The starting design is a nanobody that sits against a helix-and-loop surface of an SseB protein N-terminal domain-containing protein from Streptomycetaceae. All structures and effects described here are computed predictions rather than measurements, and real binding may differ.

Target sequence: MYAIRLELVPPPVADGCPEAAGAGPVRALLLRLPLDGARVCHARVREDGDGLVAVCFLTSSSLLAAEWALRAGARALVGPEGPLAGWSVARCEADPWFALGRWQDRARS

Starting nanobody, numbered sequentially along its chain: QLQLVESGGGLVQAGGSMRLSCAASRNIRNLLTGWHRQAPGKQRELVAKIYDVFIERADSVKGRFTISRDNTKNTVYLQMNSLKVEDTAVYYCAATNYITGIMYWGQGTQVTVSS

Folding the sequences together gives this model.
């Protein structure tokens, strides 16, 4: 299982239209994200400045495969036909805290 | 394959209300679903779309139209209130696999708003 950090930035607030994309709904969205060769098993999502930071825990064949799969899924989410159309992906990479510690031990076992 | 069947269209007076339904032939929980419309001589336009709690509506229908979905019935609804003559169009149900980009369309239902 691999931990990947995903940073999402909503579009600028231009009107009073409510944004339904808080940490809870985005966490639910990530847990159901259909990925090729990977699966999001757990996610932690928090607000960070104007955006959201998620640490996603994926089953995959490798760390690079997990990063690639989540990056592709995230780009689909923010694409014009996605649930988060107009958002941007600021970061999608291995989480340094989990890559250096707890999850590396599981990958070796 | 996914089949989408619209119902609930017809004739209504301006200021009235109408509810459209779209029944899907299989589970739609993981699809982005919604409604588009096409008035005579105009291009098809998005009216509203829904995925879980994530909703997008065209500015022209905000405050008047409400989209919802019942996953247990595999059905998408469009509640249309305060109808205007300019809402007259064929309304199409659509479902999209946003990962693959594959879209599925219903055959449409006519909505006619008379003054």
């Amino acid at each position: 299982m691999y931990a990947i950090r995903l940073e999402l930035v909503p579009p600028p607030v231009a009107d009073g239209c409510p944004e339904a994309a808080g940490a809870g709904p985005v966490r639910a969205l990530l847990l159901r994200l259909p990925l090729d060769g990977a699966r999001v098993c757990h996610a932690r999502v928090r607000e960070d400045g104007d955006g959201l930071v998620a640490v996603c825990f994926l089953t995959s064949s490798s760390l690079l495969a997990a990063e690639w799969a989540l990056r592709a899924g995230a780009r689909a989410l923010v694409g014009p036909e996605g649930p988060l159309a107009g958002w941007s992906v600021a970061r999608c990479e291995a989480d340094p805290w989990f890559a250096l510690g707890r999850w590396q031990d599981r990958a070796r076992s | 394959q996914l089949q989408l069947v619209e119902s609930g269209g017809g004739l209504v007076q301006a200021g009235g209300s109408m509810r459209l339904s779209c029944a899907a032939s299989r589970n739609i929980r993981n699809l982005l679903t919604g409604w588009h419309r096409q008035a005579p001589g105009k291009q098809r336009e998005l009216v509203a779309k829904i995925y879980d709690v994530f909703i997008e509506r065209a500015d022209s229908v905000k405050g008047r139209f409400t989209i919802s979905r019942d996953n247990t019935k595999n059905t998408v609804y469009l509640q249309m209130n305060s109808l205007k003559v300019e809402d007259t169009a064929v309304y199409y149900c659509a479902a999209t696999n946003y990962i693959t980009g594959i879209m599925y369309w219903g055959q449409g239902t006519q909505v006619t708003v008379s003054s």

The binder's CDR2 and CDR3 loops cover a largely nonpolar target patch that includes P25, L29, L33, L77 and P83. At its edges, CDR1 and CDR2 make polar contacts with target R32, and CDR2 reaches the backbone of target P80. This design is the first lead.

## Positions 29 and 52

The variant combines R to K at position 29 with D to F at position 52. Both original residues engage target R32: R29 through packing and a backbone hydrogen bond, despite their like charges, and D52 through a salt bridge. Swap in the pair and the predicted binding ends up far weaker. No reliable pose emerges. Losing the salt bridge is a plausible cause, though the two effects cannot be separated.

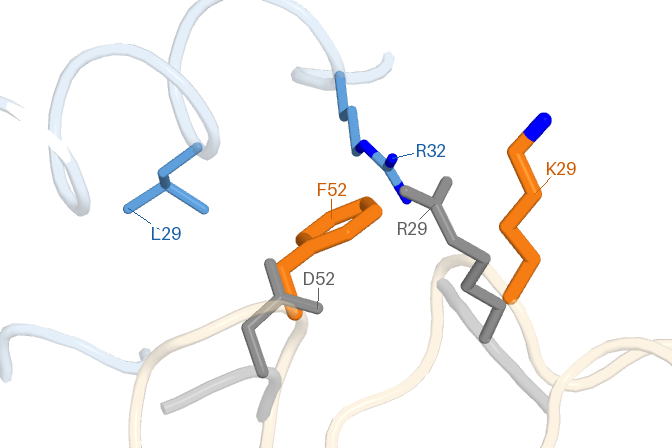
R to K at position 29 and D to F at position 52 near target L29 and R32, with old side chains gray, new ones orange and target residues blue. In every panel, a dashed line is a polar contact in that particular model; some don't hold up in repeat predictions, and the text doesn't count them.

## Position 98

Y to H at position 98 alters a ring that rests on target L33, A76, L77, G82 and P83. In this event, predicted affinity falls sharply. The binder's placement becomes uncertain, perhaps because the smaller, more polar histidine covers this nonpolar surface poorly.

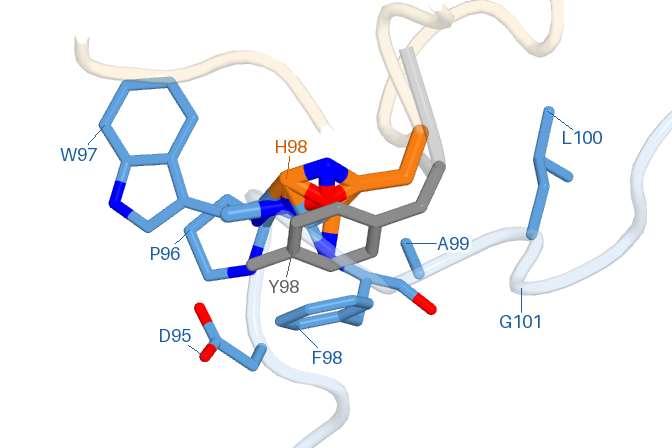
Y to H at position 98, with the old binder overlaid on the new pose beside target residues D95 to G101.

## Position 54

F to M at position 54 replaces a ring nestled among target A21, P25, V26, L29, P83 and L84. With methionine, the binder is expected to bind much less tightly. It has no well-defined pose, suggesting that a flexible nonpolar chain cannot stand in for the flat ring.

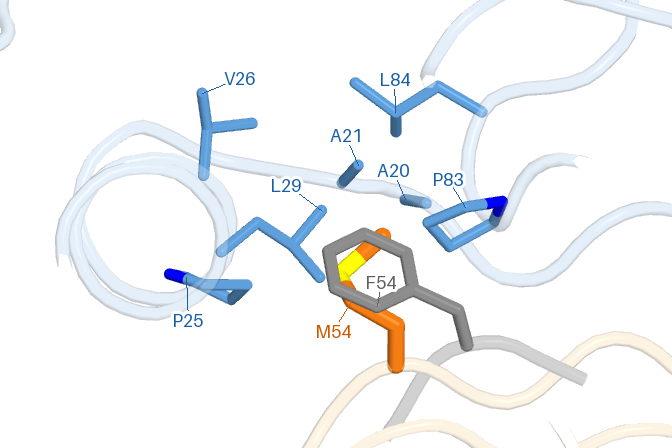
F to M at position 54 among target A21, P25, V26, L29, P83 and L84.

## Positions 53 and 54

V to I at position 53 and F to W at position 54 enlarge neighbors that both touch target P25. Make these swaps and the nanobody ends up a far weaker predicted binder. Its position is unresolved. Crowding is a possible reason, but neither mutation can be singled out.

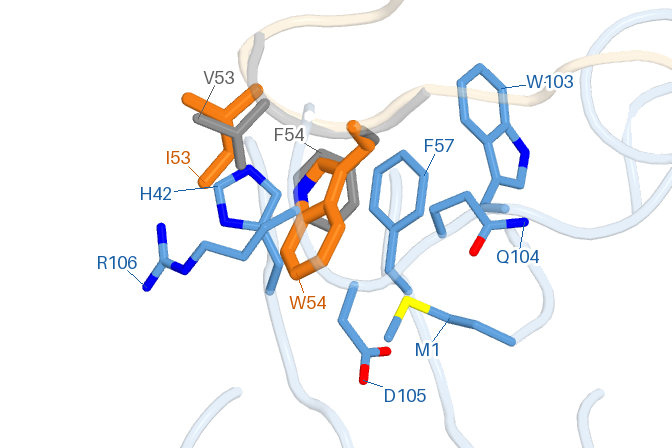
V to I at position 53 and F to W at position 54, with the old binder overlaid on the new pose near target H42, F57 and W103.

## Position 99

I to Q at position 99 changes the residue lying against target P34. In this case, computed affinity drops steeply. No dependable complex is found, and a polar amide probably makes a poor partner for proline's hydrocarbon ring.

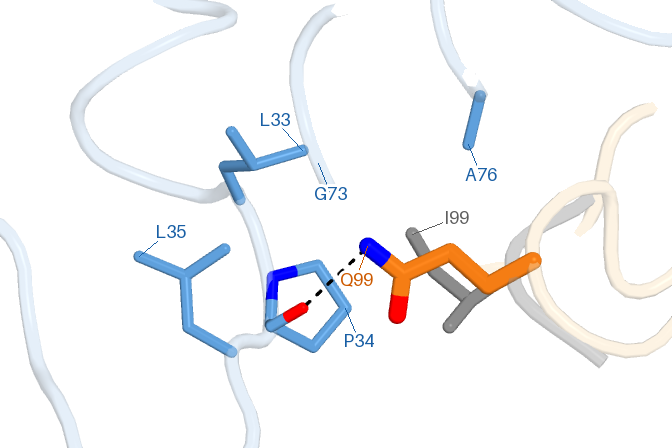
I to Q at position 99 near target L33, P34 and L35.

## Position 51

Y to F at position 51 removes the hydroxyl from a ring touching target L29, R32 and P83. With phenylalanine, the binder is expected to bind about as tightly, and the current lead stays. The ring still meets L29 and P83, so that packing seems to matter more than the hydroxyl.

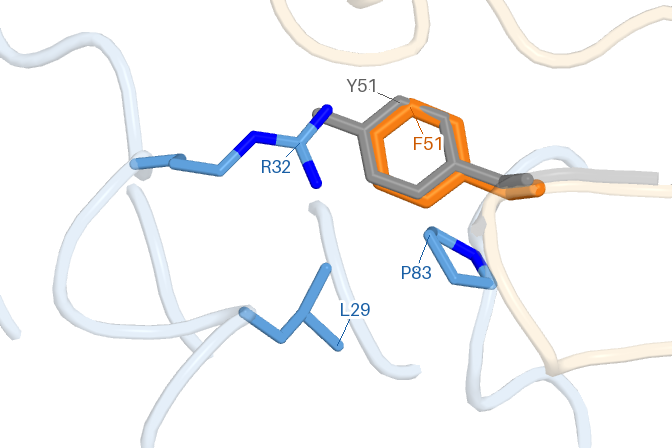
Y to F at position 51 beside target L29, R32 and P83.

## Positions 51 and 52

Y to F at position 51 now accompanies D to S at position 52, which replaces the salt-bridge partner of target R32. Swap in both and modelled binding ends up far weaker, with no trustworthy pose. Since the ring mutation alone is about neutral, the missing negative charge is the likely cause.

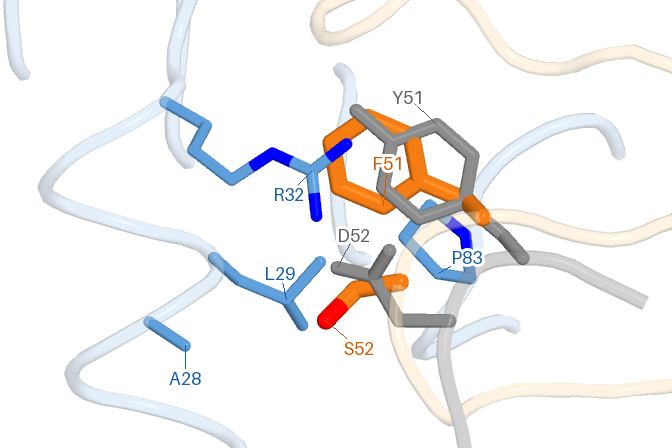
Y to F at position 51 and D to S at position 52 near target L29, R32 and P83.

## Positions 32 and 98

L to V at position 32 shortens a side chain touching target E81, while Y to F at position 98 trims the ring lying on target L33, A76, L77, G82 and P83. Given both, predicted affinity increases, and this variant becomes the current lead. Binder F98 keeps the same partners, and V32 only grazes target E81, G82 and P83. These contacts do not explain the gain.

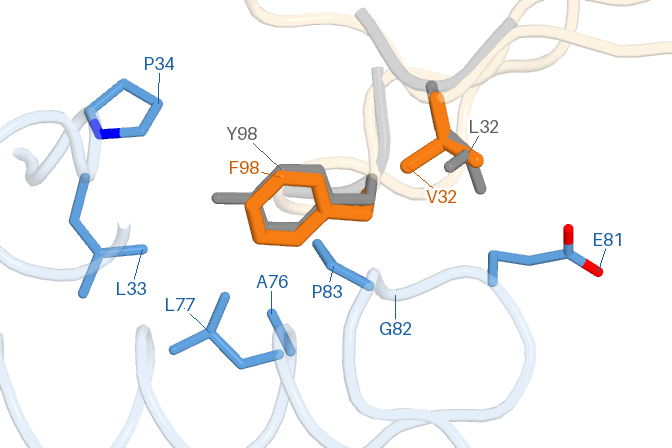
L to V at position 32 and Y to F at position 98 near target L33, L77, E81 and P83.

## Position 99 revisited

I to F at position 99 puts a ring where isoleucine meets target P34. With it, the binder is expected to bind less tightly than the current lead. Phenylalanine keeps P34 and also reaches target L35, G73 and A76. Broader contact need not mean better fit, and the bulk may disturb how CDR3 sits.

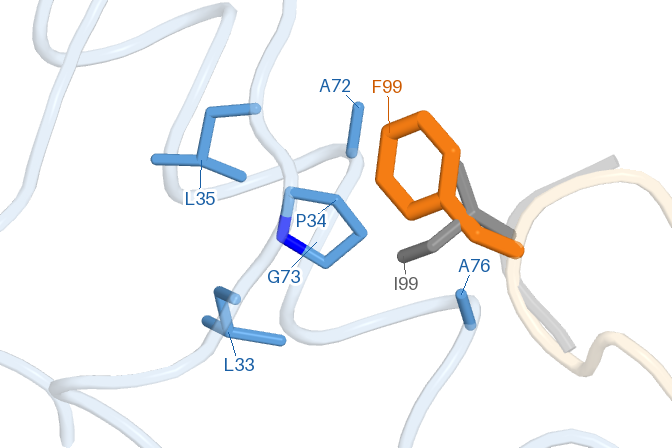
I to F at position 99 near target P34, L35, G73 and A76.

## Position 96

T to G at position 96 deletes a side chain that leans on target E81. Swap in glycine and the nanobody ends up a much weaker predicted binder. Its pose is uncertain, possibly because glycine both removes packing and loosens CDR3.

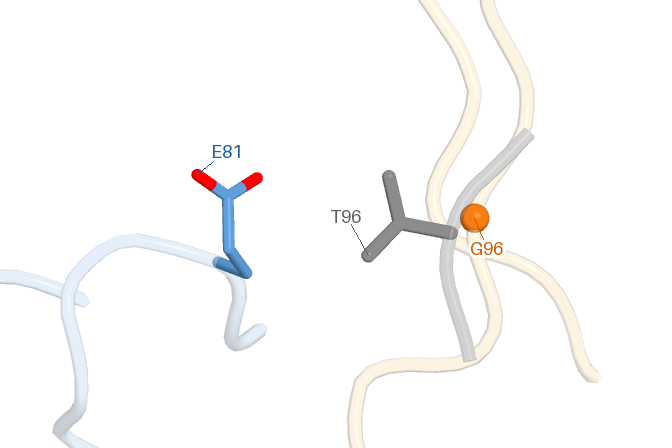
T to G at position 96 beside target E81.

## Position 54 revisited

F to E at position 54 puts a charge in place of the ring contacting target V26, L29, L84 and their neighbors. In that event, affinity is predicted to decrease greatly. No convincing pose remains, consistent with the cost of burying a carboxylate among nonpolar groups.

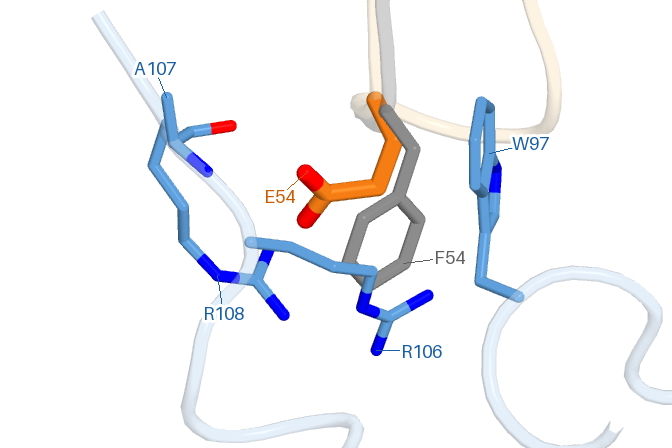
F to E at position 54, with the old binder overlaid on the new pose near target W97, R106 and R108.

## Position 56

E to Q at position 56 neutralizes a residue that just brushes target A85. With glutamine, the binder is expected to bind more tightly, and the mutation joins V32 and F98 in the current lead. The contact stays marginal and offers no explanation. Removing a negative charge may ease longer-range repulsion from acidic target residues.

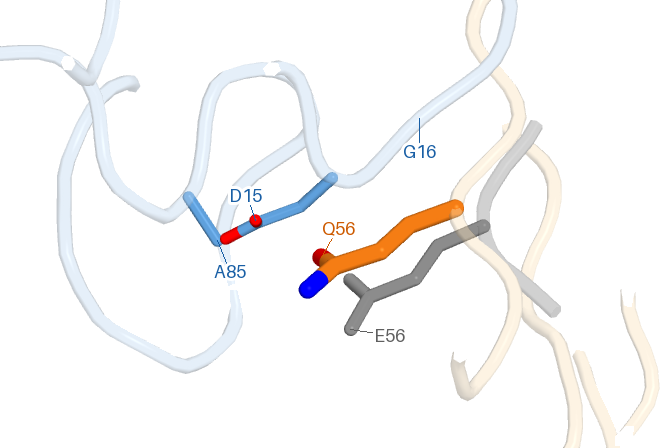
E to Q at position 56 near target D15, G16 and A85.

## Position 49

K to A at position 49 removes an amine that, in the current lead, hydrogen-bonds to the backbone of target P80 and G82. Put alanine here and computed binding ends up far weaker. Alanine makes no lasting contact, while binder Q56 gains a hydrogen bond to the G82 backbone. That bond apparently cannot replace lysine's hold on the loop.

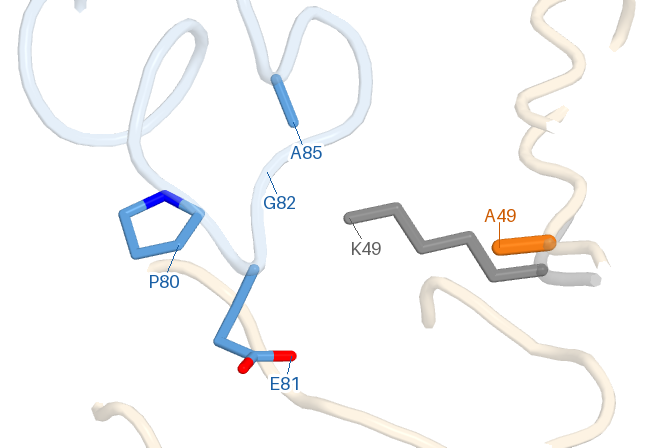
K to A at position 49 near target P80, E81 and G82.

## Positions 51 and 55

Y to E at position 51 replaces the ring against target L29 and P83, and I to V at position 55 shortens a residue skimming target G16 and C17. With this combination, predicted affinity falls steeply. The binder cannot be placed reliably. Trading aromatic packing for a charge seems the likelier cause, although neither mutation is tested alone.

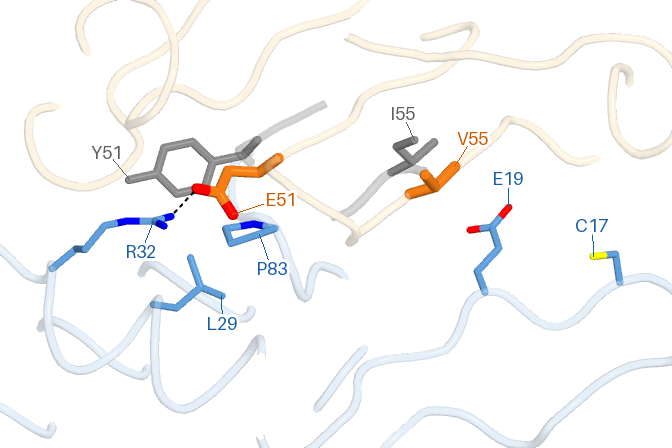
Y to E at position 51 and I to V at position 55 near target C17, L29 and P83.

## Positions 99 and 103

I to Y at position 99 and M to V at position 103 alter residues touching target P34 and E81, respectively. With both, the binder is expected to bind less tightly. Binder Y99 meets target P34, L35 and G73 and hydrogen-bonds to the D36 backbone, while V103 has no persistent contact. Elsewhere, binder R57 gains a salt bridge to target E19, and binder F98 reaches target E81. Bulk at 99, lost packing at 103, or both may outweigh these additions.

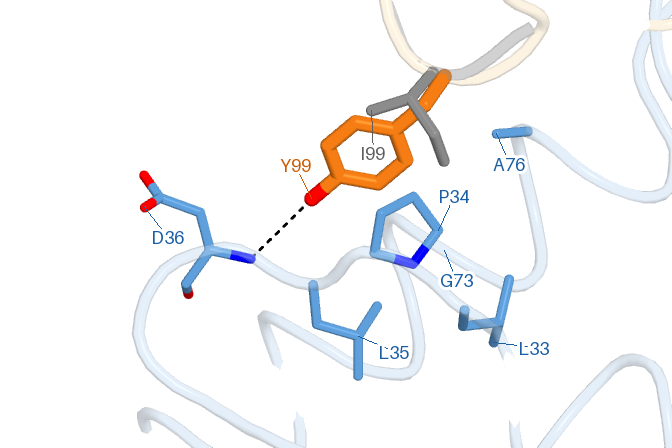
I to Y at position 99 near target P34, L35, D36 and G73.

## Position 98 revisited

F to Y at position 98 restores the hydroxyl to the ring on target L33, A76, L77, G82 and P83. Swap it in and the nanobody ends up a stronger predicted binder, becoming the current lead. The ring's partners are unchanged, leaving the reason unclear. The result suggests that binder V32 drives the earlier paired gain, though Q56 is now present too.

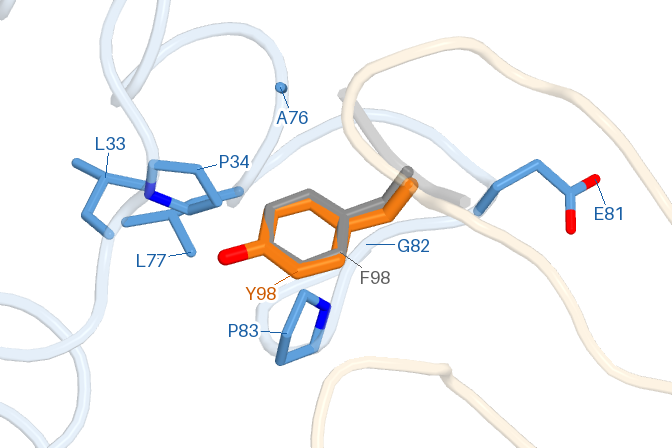
F to Y at position 98 among target L33, A76, L77, G82 and P83.

## The resulting design

This last variant is the best overall, with far better predicted binding than the start and a confidently modelled interface. It retains L to V at position 32 and E to Q at position 56.

Final sequence: QLQLVESGGGLVQAGGSMRLSCAASRNIRNLVTGWHRQAPGKQRELVAKIYDVFIQRADSVKGRFTISRDNTKNTVYLQMNSLKVEDTAVYYCAATNYITGIMYWGQGTQVTVSS

In its modelled complex, binder V32 rests on target P83, binder Y51 hydrogen-bonds to target R32, and binder K62 hydrogen-bonds to the backbone of target G16.

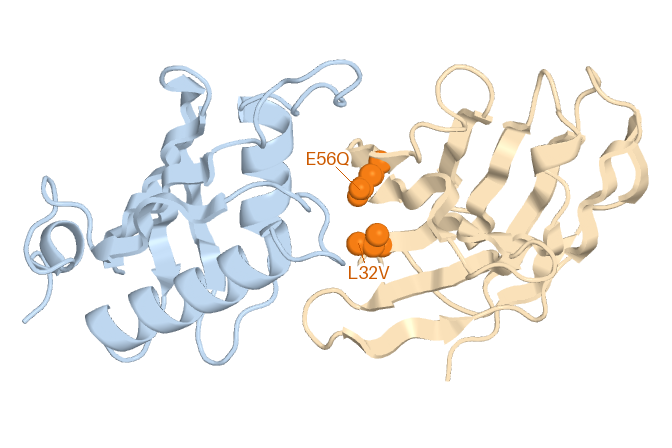
The whole final complex, with the target pale blue, the binder pale orange and side chains that differ from the start as orange spheres.

## What the target wants

The predictions favor an aromatic binder core over the target's nonpolar patch: phenylalanine at 54, tyrosine ahead of phenylalanine at 98, and either ring at 51. Around it, they favor binder D52 to pair with target R32, K49 to hold the backbone near target P80, T96 against target E81, and I99 against target P34. At the margins, they prefer neutral glutamine to glutamate at 56 and probably valine to leucine at 32.

They disfavor replacing the core rings with charged, flexible or smaller polar side chains, removing the charged anchors, and placing glycine at 96. At 99, both an amide and a larger ring fare worse than compact, nonpolar isoleucine, even when the ring touches more of the target.